Design review of a minibinder against Q9K998

The binder covers a largely helical face of the protein with UniProt accession Q9K998, where methionine, valine and phenylalanine side chains form a nonpolar patch bordered by loops and charged residues.

Target sequence: MAKEPLIRVLLIEDDPMVQEVNRMFVEKLSGFTIVGTTATGEEGMVKTRELQPDLILLDIFMPKQDGLSFIKQIREQYIDVDIIAVTAANDTKTIKTLLRYGVMDYLVKPFTFERLKAALTQYEEMFRKMQKEAELSQDSLDEMIKQKQAQANMDDLPKGLHAHTLQQVIERLEELDEPKSAEEIGRDVGLARVTVRRYLNYLESVGQVEMDLTYGSIGRPIQTYKLKQG

The starting design, a helical minibinder of 90 residues: TPEVEDDIDRMEKMIDLAEEMLERAEENPDDPEKVKRLEYIIFQLASVIVYQAEEAKSNPDDPEAVQRLKDLAERIRDLAKKIKELVKRS

Structure prediction before any mutation:
Amino acid sequence: MAKEPLIRVLLIEDDPMVQEVNRMFVEKLSGFTIVGTTATGEEGMVKTRELQPDLILLDIFMPKQDGLSFIKQIREQYIDVDIIAVTAANDTKTIKTLLRYGVMDYLVKPFTFERLKAALTQYEEMFRKMQKEAELSQDSLDEMIKQKQAQANMDDLPKGLHAHTLQQVIERLEELDEPKSAEEIGRDVGLARVTVRRYLNYLESVGQVEMDLTYGSIGRPIQTYKLKQG
Amino acid sequence: TPEVEDDIDRMEKMIDLAEEMLERAEENPDDPEKVKRLEYIIFQLASVIVYQAEEAKSNPDDPEAVQRLKDLAERIRDLAKKIKELVKRS
Repeated sequence: MAKEPLIRVLLIEDDPMVQEVNRMFVEKLSGFTIVGTTATGEEGMVKTRELQPDLILLDIFMPKQDGLSFIKQIREQYIDVDIIAVTAANDTKTIKTLLRYGVMDYLVKPFTFERLKAALTQYEEMFRKMQKEAELSQDSLDEMIKQKQAQANMDDLPKGLHAHTLQQVIERLEELDEPKSAEEIGRDVGLARVTVRRYLNYLESVGQVEMDLTYGSIGRPIQTYKLKQG
Repeated sequence: TPEVEDDIDRMEKMIDLAEEMLERAEENPDDPEKVKRLEYIIFQLASVIVYQAEEAKSNPDDPEAVQRLKDLAERIRDLAKKIKELVKRS
């Protein structure tokens, strides 16, 4: 806890009040520290080389400067830094451009502290995992991935769920040619509807199953389930 | 605590500045981009004040900090009302 290194953040934002708000946001998060702030992309390039931050929080919607040009320069010069973009644009074209340049996340203005906290918390989780992987040998990394996949099926089940029963539900889902309701799946595997829904809810929560709504005979939508296509 | 007092002091200074910026914008509403930036700043200040106030209530060791945050929340709410009216006029 006290020995984990702080994630070093550079802020690039031309408005000094927005700069200060973003500083306050980042400084409330215990895993992060601000190592610098700049008002322009040109200053940002200089400070990136000088300070070598782990993460740049970049406002790409600046009145006189295109933050996309900054990201482009970072990538063209092979500078190894992660970027979270702040943008006023929420259109598909702008978002695809940001993703093509390899930003870790994007925040659409206006956003709350809770939205920024969520983005930085998610980034920190990824950052810590990658840091651990860099310290491990290839054999240790392969073994860790293998254990995690095996344990997800056995040791991480919520109370009241059994691995054998979960496997039965998964095998039935693999056999489906179309989405089915929890009642239909339950009849096929010999489980009560409420029991099957607990397994299906778990599988949805871990990303293996997707739920959809289909129309029933009375006009009410019915929840149906299928394996998520990988 | 000294860290909470510093955060409240910083928020108060930023609210003071936002009030001054709004006053200027009301006198000369010629730049809609400045009005939009001010609206954004006010929104972000409001979100951090709400977050800080909820933390203070969860840890009620400092009733003075809670009262200061309530006072700042009322000021930012008044700013939000004024900026919405200014955006409608521009």

All structures and outcomes here are computed predictions, and none was measured. Each candidate is compared with the template, meaning the best design so far.

The first candidate makes the substitution F43Y in binder helix 2, where Phe43 rests on target Pro110, Phe111 and Thr112. Versus the template, it is predicted to bind about equally well. Tyr43 keeps the same partners, so its hydroxyl seems to add little, and Phe43 stays.

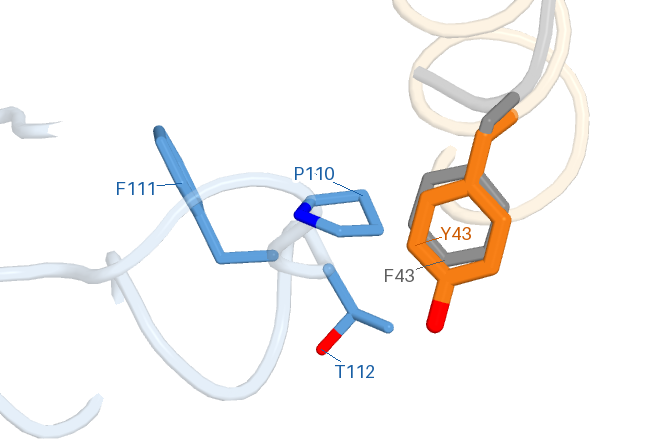
F43Y beside target Pro110, Phe111 and Thr112, with the old side chain gray, the new one orange and target residues blue. Dashes in these pictures mark polar contacts in a single prediction; a bond that most other predictions lack is treated as absent in the text.

D7I, in binder helix 1, replaces an aspartate that forms a salt bridge with target Lys28. It leaves predicted binding about where it was. Ile7 lies against Lys28 while binder Glu55 takes over the salt bridge, which may even out the exchange. The template is unchanged.

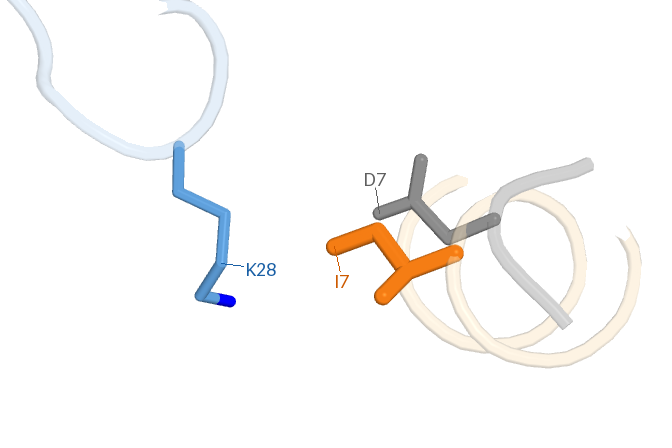
D7I beside target Lys28.

D7P replaces the same partner of target Lys28 with proline. The modelled hold on the target is neither tighter nor looser. Pro7 makes no lasting contact, suggesting that the original salt bridge contributes little. Asp7 stays.

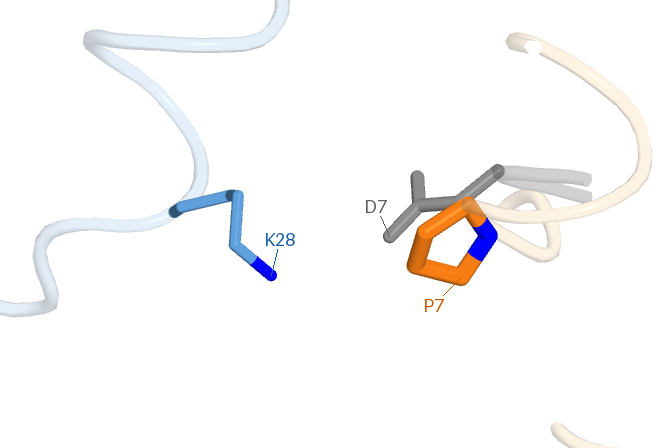
D7P beside target Lys28.

D7L exchanges that salt-bridging aspartate for leucine. Versus the template, this candidate is predicted to be the stronger binder, and it becomes the template. Leu7 touches target Met24 and Lys28, and binder Glu55 again pairs with Lys28. Since that pairing also appears with isoleucine, reaching Met24 is the likelier source of the gain.

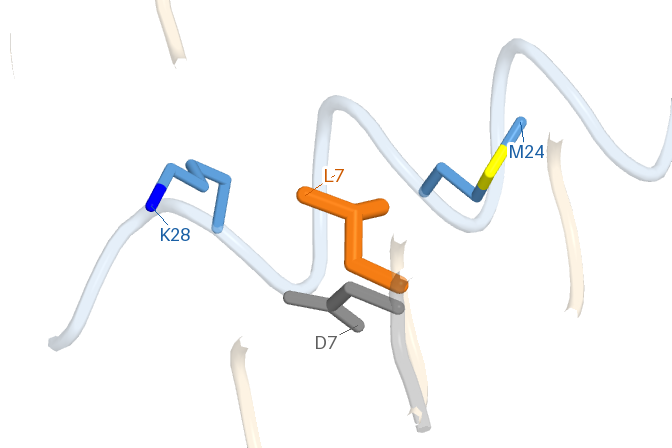
D7L beside target Met24 and Lys28.

Y51D, in binder helix 2, removes a ring that contacts target Lys28, Phe113 and Lys117 and hydrogen-bonds to Lys117. Computed binding hardly moves. Asp51 still touches Phe113 and forms a salt bridge with Lys28, but it sits near the like charge of target Glu114. Gains and losses plausibly cancel, and Tyr51 stays.

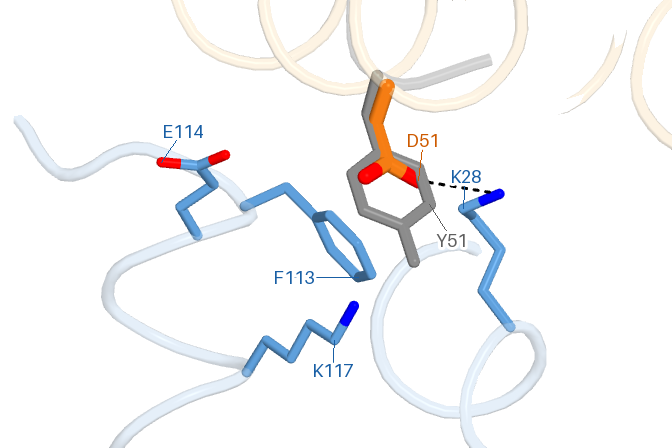
Y51D among target Lys28, Phe113, Glu114 and Lys117.

V48L lengthens a side chain in binder helix 2 that touches target Phe25. The predicted hold is far tighter, and the substitution is carried forward. Leu48 reaches target Phe113 as well as Phe25, probably filling nonpolar space that valine is too short to occupy.

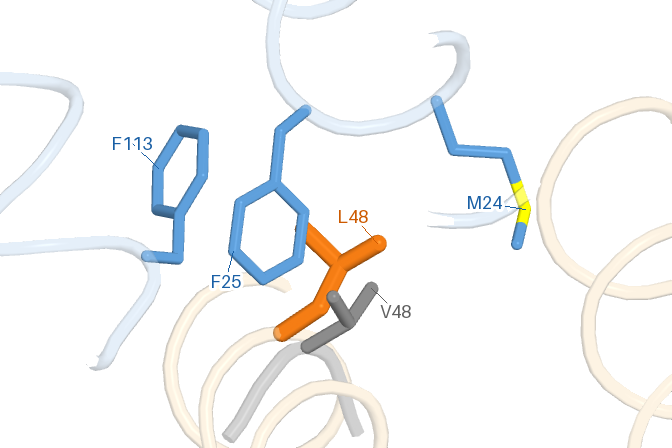
V48L among target Met24, Phe25 and Phe113.

Q44I, a turn earlier on that helix, replaces a glutamine lying against target Val21 and Phe25. Versus the template, it is predicted to be the weaker binder and is dropped. Ile44 keeps both partners, but binder Met11 loses target Met24 and binder Leu45 loses Val21. A side chain branched next to the backbone may fit poorly here and disturb nearby packing.

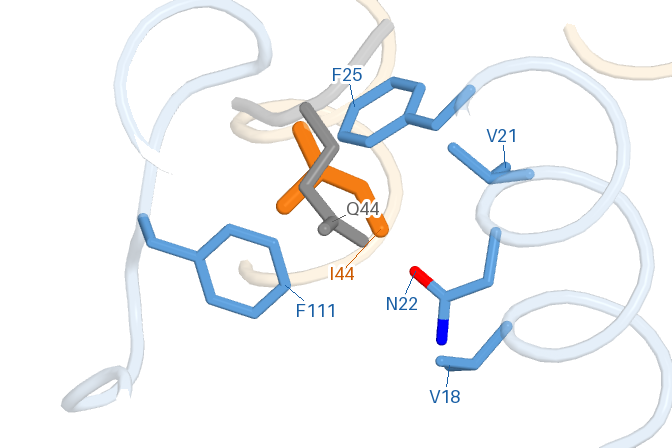
Q44I among target Val18, Val21, Asn22, Phe25 and Phe111.

Q44V/Y51H changes the same glutamine along with the tyrosine that meets target Lys28, Phe113 and Lys117. The pair impairs predicted binding, so the template stands. Val44 touches target Val21 but misses Phe25. His51 keeps Phe113 and hydrogen-bonds to target Glu114, losing both lysines. Either substitution could be responsible, although valine shares isoleucine's branching.

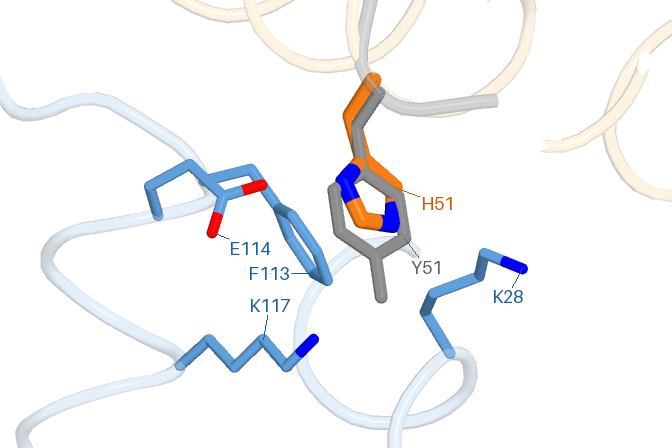
Y51H among target Lys28, Phe113, Glu114 and Lys117.

M21K/Q44M alters binder Met21, which touches target Met17 from helix 1, and Gln44, which lies on target Val21 and Phe25. The modelled hold is slightly tighter, and both substitutions enter the template. Lys21 still touches Met17, while Met44 keeps its partners and adds target Phe111. A flexible, unbranched nonpolar chain may suit this site, but its effect cannot be separated from that of Lys21.

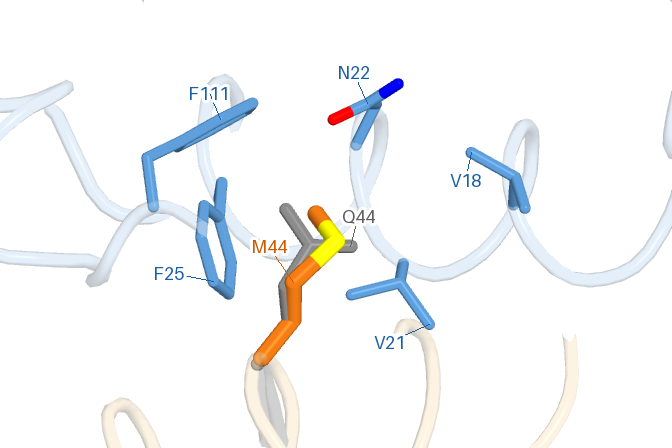
Q44M among target Val18, Val21, Asn22, Phe25 and Phe111.

K21W/L48M replaces the lysine on target Met17 and the leucine that now contacts target Met24, Phe25 and Phe113. This candidate is expected to bind more weakly than the template and is set aside. Trp21 finds no stable partner, and binder Leu17 also loses Met17. Met48 keeps the phenylalanines but trades Met24 for target Lys28. Poorer packing at either site could explain the decline.

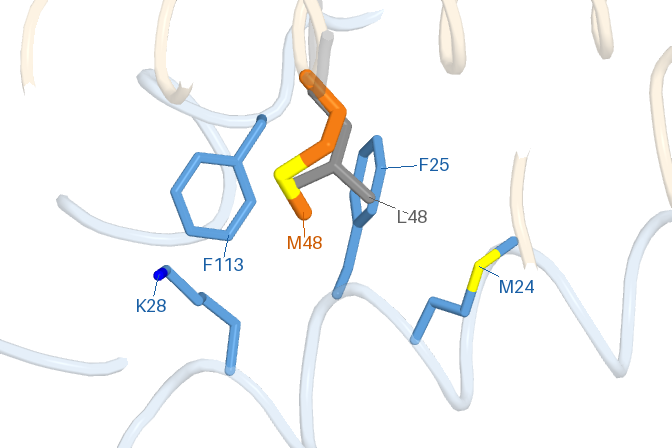
L48M among target Met24, Phe25, Lys28 and Phe113.

R10K/A18F falls in binder helix 1. Arg10 forms salt bridges with target Glu20 and Glu27 and lies on Met24, near the like charge of Arg23, while Ala18 only grazes target Met17. The pair slightly impairs predicted binding and is not kept. Phe18 settles against Met17, but Lys10 retains only Glu27. Losing arginine's broader reach may outweigh whatever the ring adds.

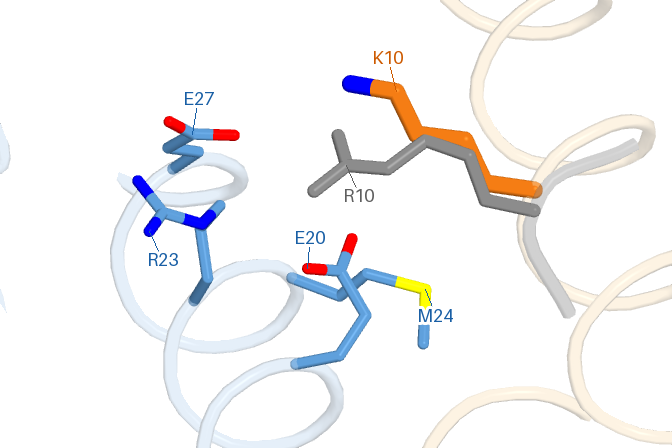
R10K among target Glu20, Arg23, Met24 and Glu27.

A18L/V50Y enlarges that alanine near target Met17 and a valine in binder helix 2 that has no consistent target contact. The computed hold is slightly tighter, and this candidate becomes the template. Leu18 rests on Met17, and Tyr50 reaches target Ile218 and Arg220, near the target's C-terminus. Either could supply the gain, which may be limited by packing lost at binder Met11, Tyr40 and Leu45.

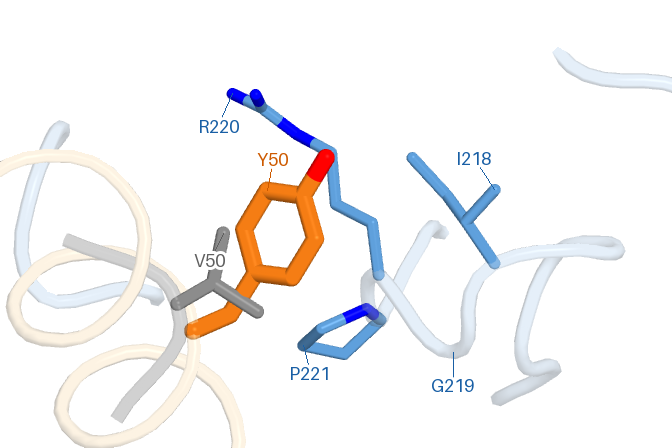
V50Y beside target Ile218, Gly219, Arg220 and Pro221, with the old binder laid onto the new pose.

A46R/S47V changes neighbors in binder helix 2. Ala46 brushes target Tyr215 and Pro221, while Ser47 sits against target Thr112 and hydrogen-bonds to the backbone of Phe113. Versus the template, this candidate is predicted to be far weaker and is rejected. It cannot be placed reliably on the target, so no new contacts explain the result. Arginine may crowd a tight space, and valine lacks serine's hydrogen-bonding hydroxyl, but neither is tested alone.

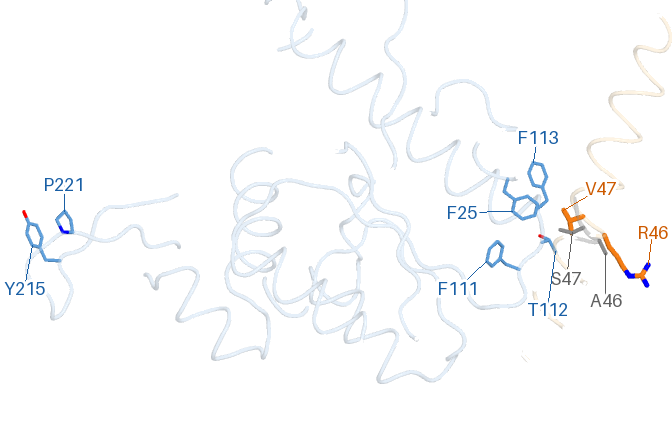
A46R/S47V with target Phe25, Phe111, Thr112, Phe113, Tyr215 and Pro221.

K21L/R77K replaces the lysine on target Met17 and an arginine in binder helix 3 that touches target Gly219 and hydrogen-bonds to the backbone of Ile218. Predicted binding is essentially unmoved, and the template stays. Leu21 keeps Met17, while Lys77 has no regular partner. Either the arginine's contacts matter little or leucine offsets their loss.

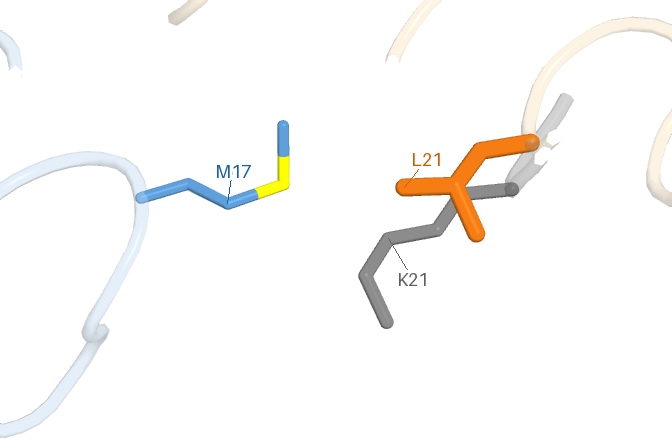
K21L beside target Met17.

The best design overall is the A18L/V50Y candidate, which carries D7L/A18L/M21K/Q44M/V48L/V50Y relative to the start. It is predicted to bind far better than the starting design, and its interface is modelled with confidence.

Its sequence: TPEVEDLIDRMEKMIDLLEEKLERAEENPDDPEKVKRLEYIIFMLASLIYYQAEEAKSNPDDPEAVQRLKDLAERIRDLAKKIKELVKRS

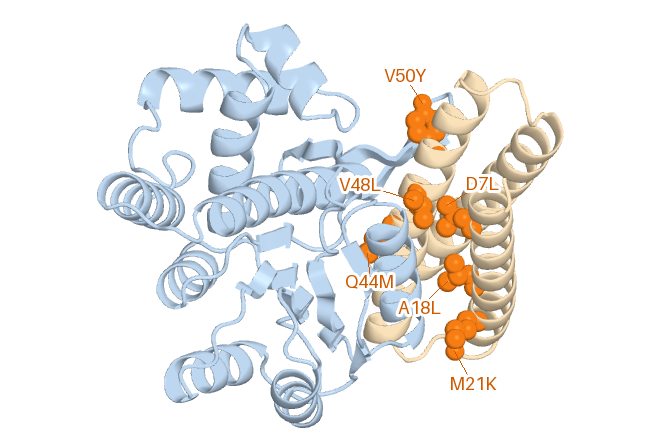
The final complex, with the target pale blue, the binder pale orange and side chains that differ from the start as orange spheres.

The predictions favor a binder that covers the target's nonpolar patch with side chains of fitting length and shape. The clearest preferences are leucine at binder position 48, against target Phe25 and Phe113, and leucine at position 7, against target Met24. Support is weaker, coming from paired substitutions, for binder Met44 on target Val21, Phe25 and Phe111, Leu18 on target Met17, and Tyr50 on target Ile218 and Arg220.

Around that patch, the predictions favor keeping binder Arg10 opposite target Glu20 and Glu27, a small Ala46, and Ser47 bonded to the target backbone. Binder Arg37 pairs with target Glu13, Asp14 and Asp15, though its importance is untested. Binder positions 21, 43, 51 and 77 tolerate some change. The choices to avoid are isoleucine and possibly valine at position 44, the pairs K21W/L48M and, more mildly, R10K/A18F, and above all A46R/S47V.